The target is an inhibitor I9 domain-containing protein from the mushroom Panaeolus cyanescens. Its binding site spans several strands and their neighbouring loops, and mixes hydrophobic side chains with charged ones.

Target sequence: MDTSSTNNTSPVLTINKAENPTGEHIIAVKKDANLEDVIKLAKDPKSVTRLDIIHAFCGTFDKETLDKFLSHPDVRRVSEDGFMDD

The starting design, a 93-residue minibinder: SLIRINIMEFIIKEGAERILEAKDKEEARRLVREIIENLIEKVGVDPEILRKFYRKAMRAIEKEDYGKAAEVLLEILKELNYRDRFRELFLLN

Co-folded model of the target and the binder:
């Protein structure tokens, strides 16, 4: 799924849902892309939590911003974060 | 307290992939430390749970067995799933 398709098929990203959502989302960026360029699309880039080891970040984003991430060519995954059961 | 499971899974699985590709012991050790630190600080995993996995992974790296180090980190997911299923079984009794 994360491998490039031919030029006439683009993956349509959807948000991977969580069973017990925390309210935050995880935005994973392609290895060859700049993490900061995607972070800058957030309305408050300083508020995000960077996960540099996995080339990702997380935070709280409104629908408008999530839609930008889902359509961005450098974004490889958008997931809800969830709680493990207590 | 609650553990953020999806961030945990991403950190462990993708971090283990990076360890498999580590060029030397120093890089592998740095990756293990960074994974453990992120699990504690950003996910909320109890450090006491992680201590044995940290020691095992570092011993594997000393022997340049990066495959074993990655396997040890993946065992963290199994340990936490086991603890969750164990509580579930007792509560359903």
């Amino acid at each position: 799924m994360d491998t490039s398709s031919t030029n006439n098929t683009s993956p349509v990203l959807t948000i991977n849902k969580a069973e017990n959502p925390t309210g935050e989302h995880i935005i994973a960026v392609k290895k060859d892309a700049n993490l900061e360029d995607v972070i800058k699309l957030a309305k408050d880039p300083k508020s995000v939590t960077r996960l540099d080891i996995i080339h990702a970040f997380c935070g709280t984003f409104d629908k408008e911003t999530l839609d930008k991430f889902l359509s961005h060519p450098d974004v490889r995954r958008v997931s809800e974060d969830g709680f493990m059961d207590d | 307290s609650l553990i953020r499971i999806n961030i945990m899974e991403f950190i462990i699985k993708e971090g283990a992939e990076r360890i498999l590709e580590a060029k030397d012991k120093e890089e592998a050790r740095r990756l293990v430390r960074e994974i453990i630190e992120n699990l504690i600080e950003k996910v909320g995993v109890d450090p006491e749970i992680l201590r044995k996995f940290y020691r095992k992974a570092m011993r594997a790296i000393e022997k340049e067995d990066y495959g074993k180090a990655a396997e040890v980190l993946l065992e963290i997911l199994k340990e936490l799933n086991y603890r969750d299923r164990f509580r579930e079984l007792f509560l359903l009794n």

All structures and binding outcomes here are computed predictions, not measurements. Each design edits the incumbent, the best binder so far, and is compared with it.

Binder Ile5 rests against target Gly82 and Met84, with a backbone hydrogen bond to Gly82. What is the expected effect of I5V on binding?

Result: It is expected to diminish binding. Valine keeps the hydrogen bond but trades packing against target Gly82 for Phe83, perhaps fitting less snugly.

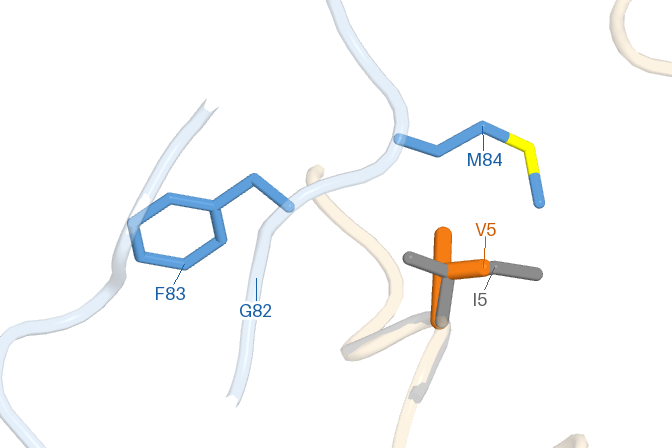
I5V beside target Gly82, Phe83 and Met84, with the old side chain gray, the new one orange and target residues blue. Only one of the repeated predictions is pictured each time, with dashes for its possible hydrogen bonds; a bond that most other predictions lack is treated as absent in the text.

Binder Leu2 touches target Phe83, while binder Arg4 forms salt bridges with target Glu24 and Asp81. Any binding penalty from L2I+R4L?

Result: Yes, a large predicted penalty, with no reliable bound structure. Leucine cannot replace the salt bridges, a likely cause, although L2I may contribute.

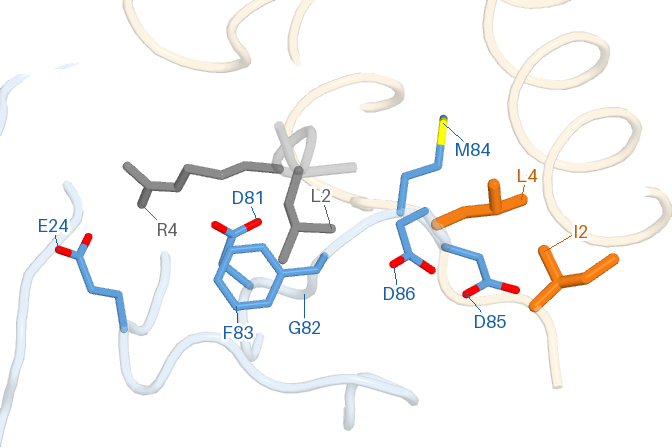
L2I+R4L overlaid on the incumbent's pose, near target Glu24, Asp81 and Phe83.

Binder Met8, in helix 1, only grazes target Met84. Should I worry that M8F might wreck binding?

Result: Yes, binding is predicted to worsen sharply. Phenylalanine makes no lasting target contact, while binder Asp84 picks up target Met84. These changes do not explain so large a loss.

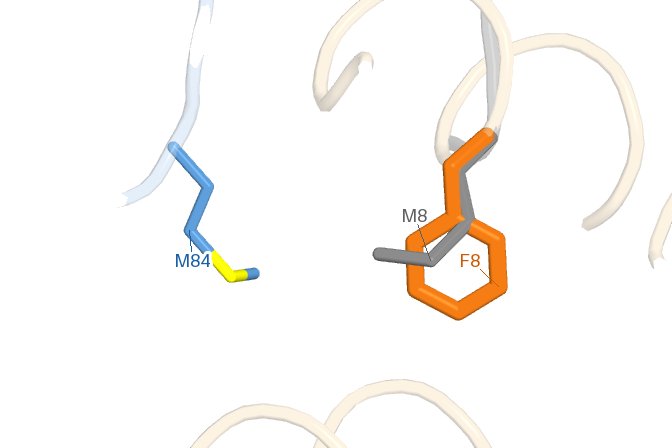
M8F beside target Met84.

Binder Glu14 touches target Ile54 and pairs with target Arg76, further along the helix from Met8. Does M8R+E14G make the binder less sticky?

Result: Yes, far less sticky in the prediction, and its placement becomes uncertain. Glycine removes a salt bridge and may loosen the helix, but M8R could share the blame.

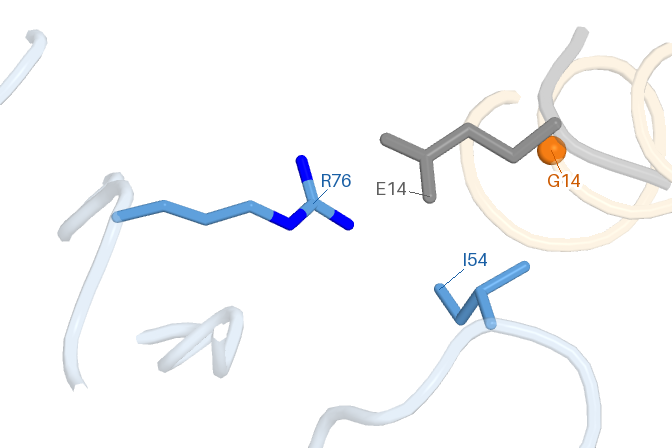
E14G beside target Ile54 and Arg76.

Binder Lys42 touches target Thr49 and hydrogen-bonds to the backbone of target Arg50; binder Arg4 holds the two target acids. How is R4K+K42Q expected to affect binding?

Result: It is expected to diminish binding greatly, leaving no dependable pose. Lysine keeps the charge at position 4 but may lack the reach of arginine's broad guanidinium group. The effect of K42Q cannot be separated out.

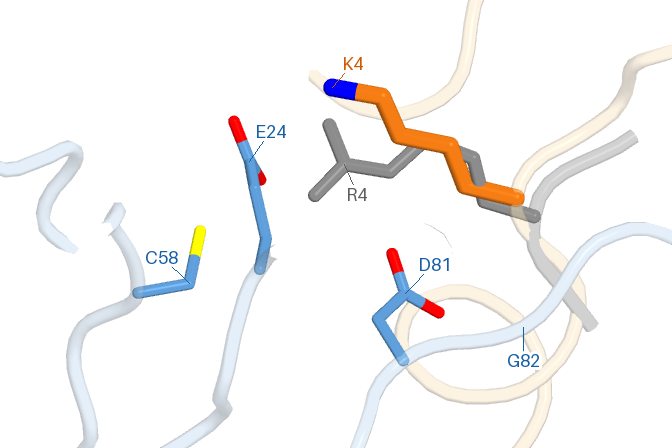
R4K near target Glu24 and Asp81.

Binder Ile7 lies against target Ile26 and Asp81, and binder Leu80, in helix 4, brushes target Met84. Does I7L+L80F carry a binding penalty?

Result: None; it is a predicted bonus, and this becomes the incumbent. Binder Leu7 keeps target Ile26 and a backbone hydrogen bond to target Asp81. Binder Phe80 settles against target Met84, and binder Phe10 trades target Ser79 for Ala28. Either edit could be improving the hydrophobic fit.

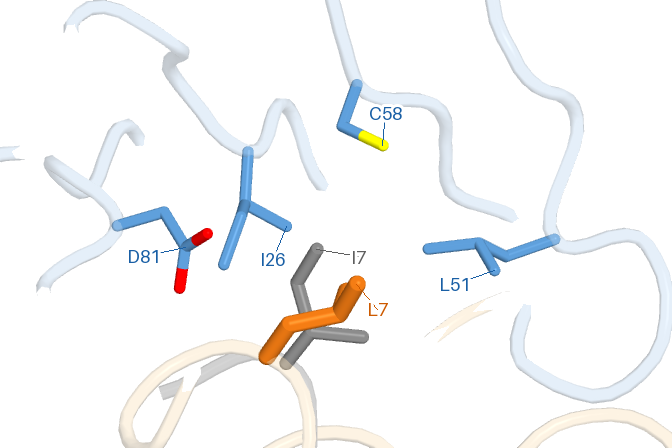
I7L among target Ile26, Leu51, Cys58 and Asp81.

Binder Arg4 still bridges target Glu24 and Asp81, and binder Leu7 covers target Ile26. Is R4Q+L7I cause for worry?

Result: Yes, predicted binding is much worse, with no trustworthy complex. Isoleucine is tolerated in the starting design, so losing arginine's charge is the likelier cause.

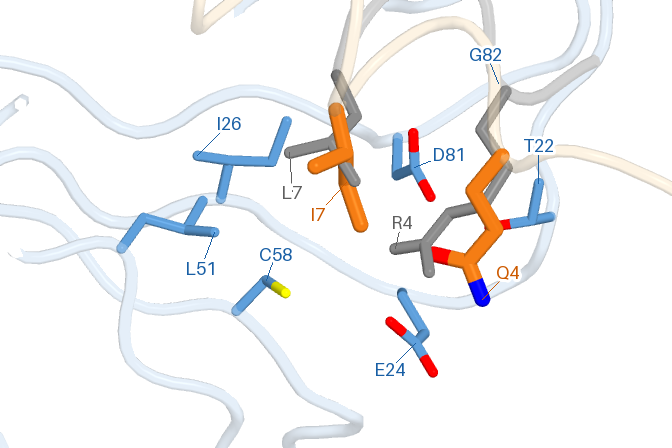
R4Q+L7I near target Glu24, Ile26 and Asp81.

Binder Leu7 meets target Ile26 on a strand. With L7Y, does the binder become less sticky?

Result: Yes, it is modelled as far less sticky, and no convincing pose emerges. Tyrosine's bulky ring and polar tip probably suit this spot poorly.

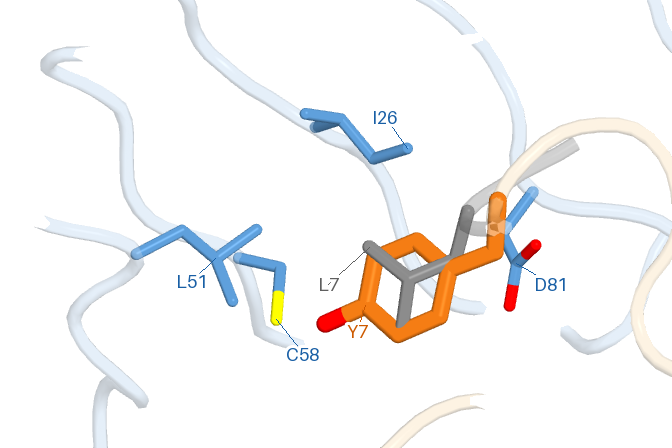
L7Y among target Ile26, Leu51, Cys58 and Asp81.

Binder Leu31, in helix 2, sits by target Ile53, while binder Leu7 contacts target Ile26. What should L7H+L31V do to binding?

Result: It is expected to diminish binding severely, and the complex cannot be placed with confidence. Polar histidine is plausibly a poor partner for isoleucine, though L31V may also matter.

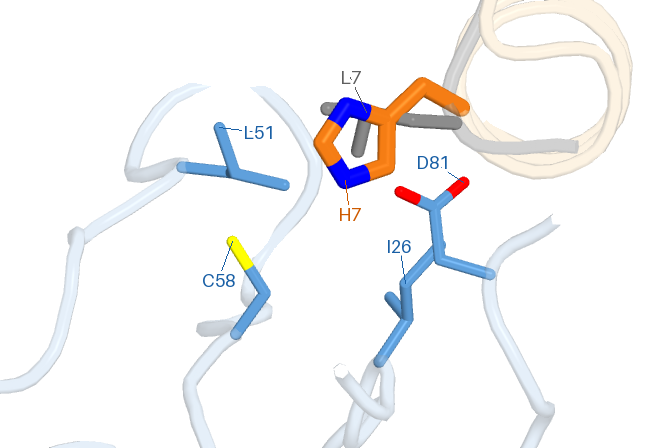
L7H among target Ile26, Leu51, Cys58 and Asp81.

Binder Asn6 touches target Asp81 and hydrogen-bonds to the backbone of target Gly82. Any binding penalty from N6D?

Result: None; the prediction is a bonus, and N6D joins the incumbent. Both contacts persist despite the like charge of target Asp81. Binder Phe10 gains target Ala56, and binder Ile11 gains target Ile54. Aspartate often stabilizes a helix's first turn, which may help seat helix 1.

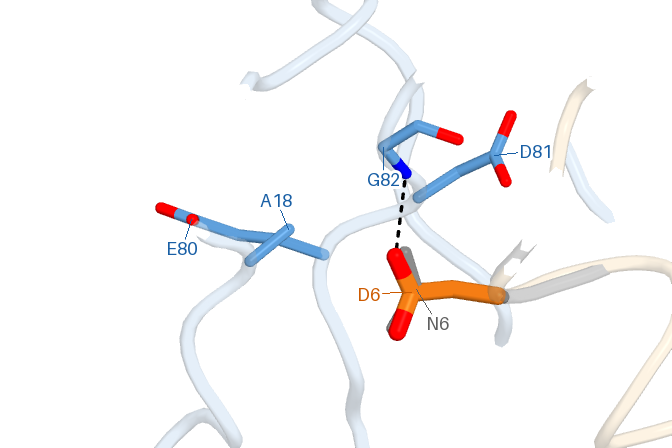
N6D near target Glu80, Asp81 and Gly82.

Binder Phe10 contacts target Ile26, Ala28, Ile54, Ala56 and Arg77, sharing the first with binder Leu7. Should I fear for binding with L7K+F10V?

Result: Yes, it is predicted to worsen greatly. Binder Lys7 gains a salt bridge to target Glu24, but binder Val10 retains only target Ile54. The new charge pair apparently cannot repay the lost hydrophobic cover.

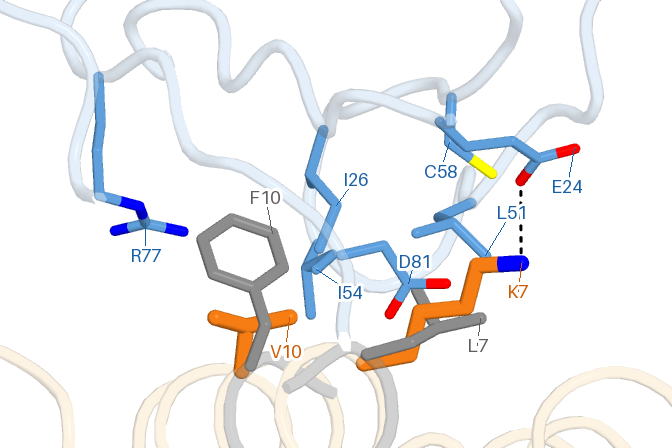
L7K+F10V near target Glu24, Ile26, Ile54 and Asp81.

Binder Ile35, in helix 2, leans on target Ile53. Is the I35V variant less sticky?

Result: Yes, much less sticky, as computed. Valine only skims target Ile53, and binder Phe10 and Ile11 lose some packing. Shortening this side chain may disturb how the helices sit together.

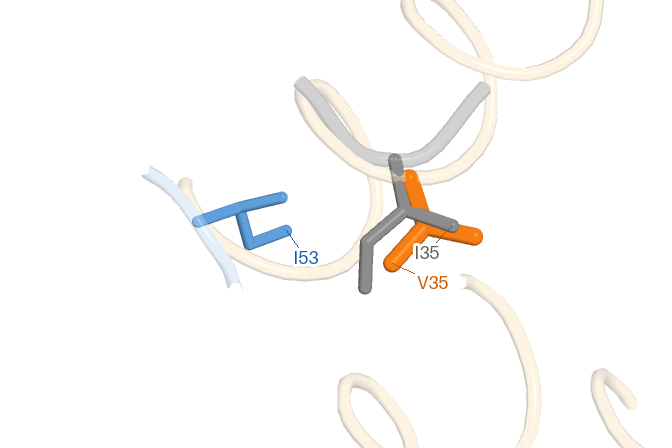
I35V beside target Ile53.

Binder Leu31 now only grazes target Ile53, and binder Lys42 contacts target Thr49 and Arg50. What is the expected effect of L31A+K42H?

Result: It is expected to enhance binding, and both edits enter the incumbent. Binder Ala31 and Arg18 pack against target Ile53, while binder His42 keeps target Thr49 but loses the hydrogen bond to Arg50. Alanine may allow a closer approach, though neither edit is tested alone.

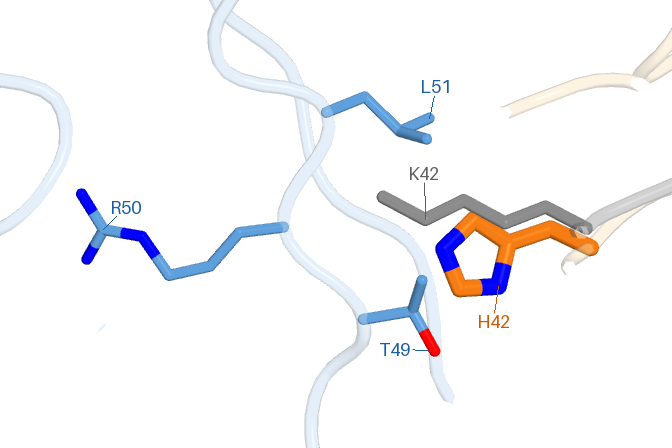
K42H beside target Thr49, Arg50 and Leu51.

Binder Ile11 touches target Ile54, and binder Arg4 pairs with target Glu24 and Asp81. Any binding cost to R4N+I11W?

Result: Yes, a heavy predicted cost, with no credible bound arrangement. Asparagine cannot form the salt bridges, and tryptophan may crowd the interface.

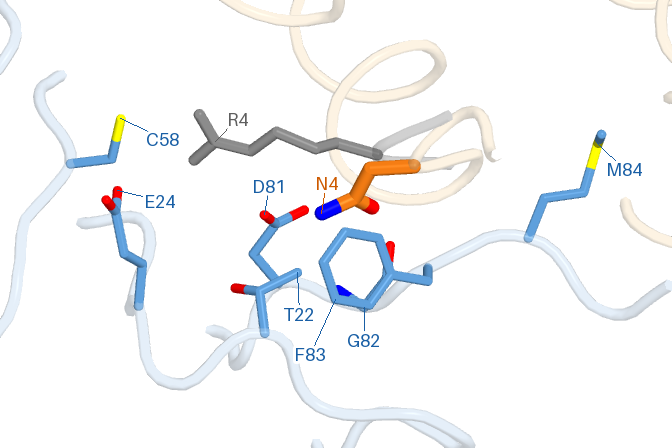
R4N overlaid on the incumbent's pose, near target Glu24 and Asp81.

Binder Leu2 covers target Phe83, and binder Glu14 contacts target Ile54 and Arg76. Should L2N+E14I worry me?

Result: Yes, binding is predicted to worsen. Asparagine scarcely reaches target Phe83, and isoleucine keeps target Ile54 but gives up the salt bridge. Either loss could be responsible.

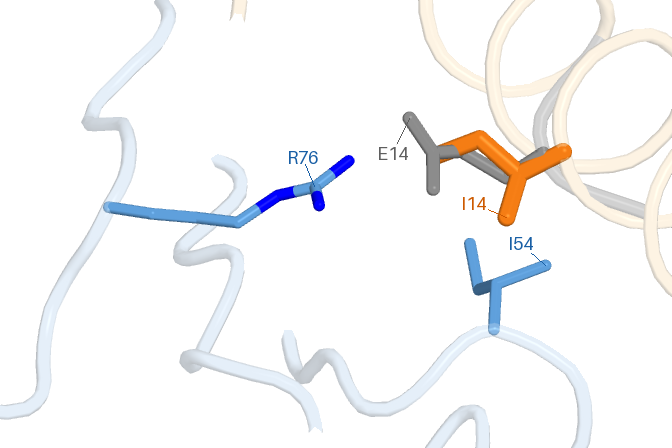
E14I beside target Ile54 and Arg76.

Binder Asn81 sits in a loop without any lasting target contact. Does N81K make the binder less sticky?

Result: No, it is predicted to be about equally sticky, so the incumbent stays. Lysine also leaves the target alone, which is probably why little changes.

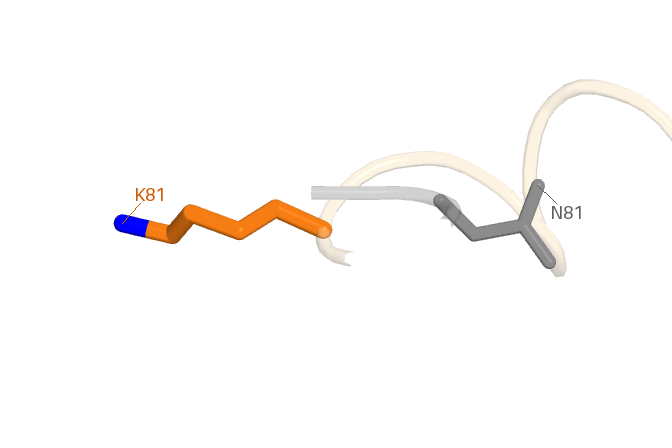
N81K, with no target residue close enough to draw.

Binder Ile5 now lies against target Phe83 and Met84, still hydrogen-bonded to target Gly82. What is expected of I5V in this setting?

Result: It is expected to have essentially no effect on binding and is not kept. Valine preserves all these contacts, whereas in the starting design it shifts the packing, which may explain the different outcomes.

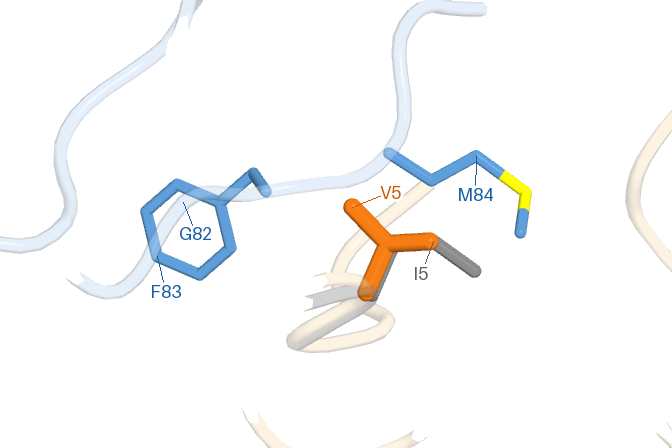
I5V beside target Gly82, Phe83 and Met84.

Binder Ile35 now just brushes target Ile53, and binder Phe80 rests on target Met84. Any binding penalty from I35V+F80Y?

Result: Yes, a large predicted penalty. Both new residues pack against those same partners, so their contacts do not explain it. I35V is a suspect, given its earlier cost alone, and binder Phe10 again loses target Ala56.

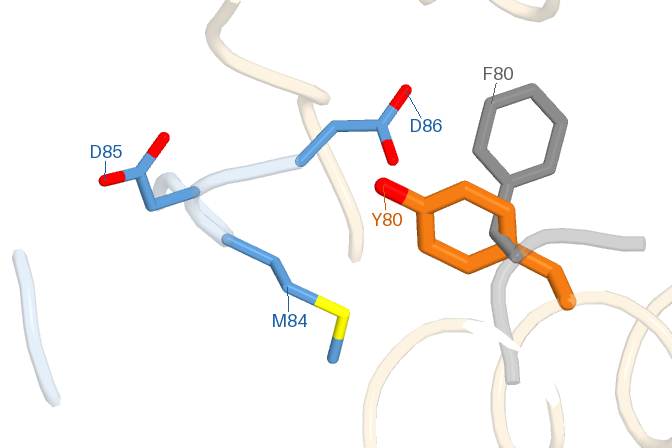
F80Y near target Met84, Asp85 and Asp86.

Binder Arg30 has no regular target partner, whereas binder Arg4 bridges target Glu24 and Asp81. Might R4S+R30K wreck binding?

Result: Yes, binding is predicted to worsen sharply. Serine offers only a hydrogen bond to target Asp81, and binder Lys30 stays unengaged, so the missing salt bridges are the likelier cause.

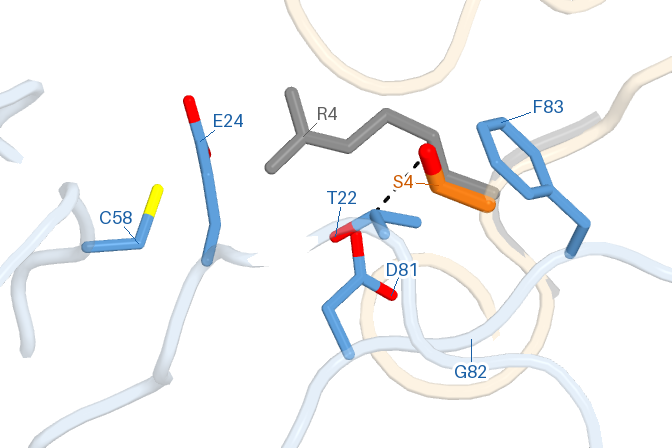
R4S near target Glu24 and Asp81.

The best design overall carries N6D+I7L+L31A+K42H+L80F. It is predicted to bind far better than the start, with a confidently modelled interface.

Its sequence: SLIRIDLMEFIIKEGAERILEAKDKEEARRAVREIIENLIEHVGVDPEILRKFYRKAMRAIEKEDYGKAAEVLLEILKEFNYRDRFRELFLLN

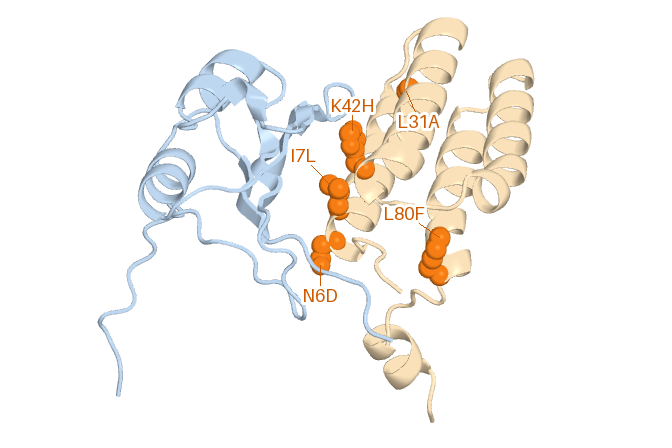
The whole final complex, with the target pale blue, the binder pale orange and side chains that differ from the start as orange spheres.

What does this target want from a binder? The predictions favor arginine at binder position 4, facing target Glu24 and Asp81. Every design replacing it fares far worse, although each carries a second edit. Around it, the backbones of binder Ile3 and Ile5 hydrogen-bond to target Met84 and Gly82, binder Leu2 covers target Phe83, and aspartate is preferred to asparagine at position 6.

On the hydrophobic patch around target Ile26, the predictions favor leucine at binder position 7 and phenylalanine at 10, with glutamate at 14 reaching target Arg76. Near target Ile53, they favor isoleucine over valine at binder position 35. Binder Ala31 with His42, and Phe80 with Leu7, are supported only as pairs. The edits to avoid are those that put polar, charged or aromatic residues at position 7, put phenylalanine at 8, shrink the side chains at 10 or 35, or remove the salt bridges at 4 and 14.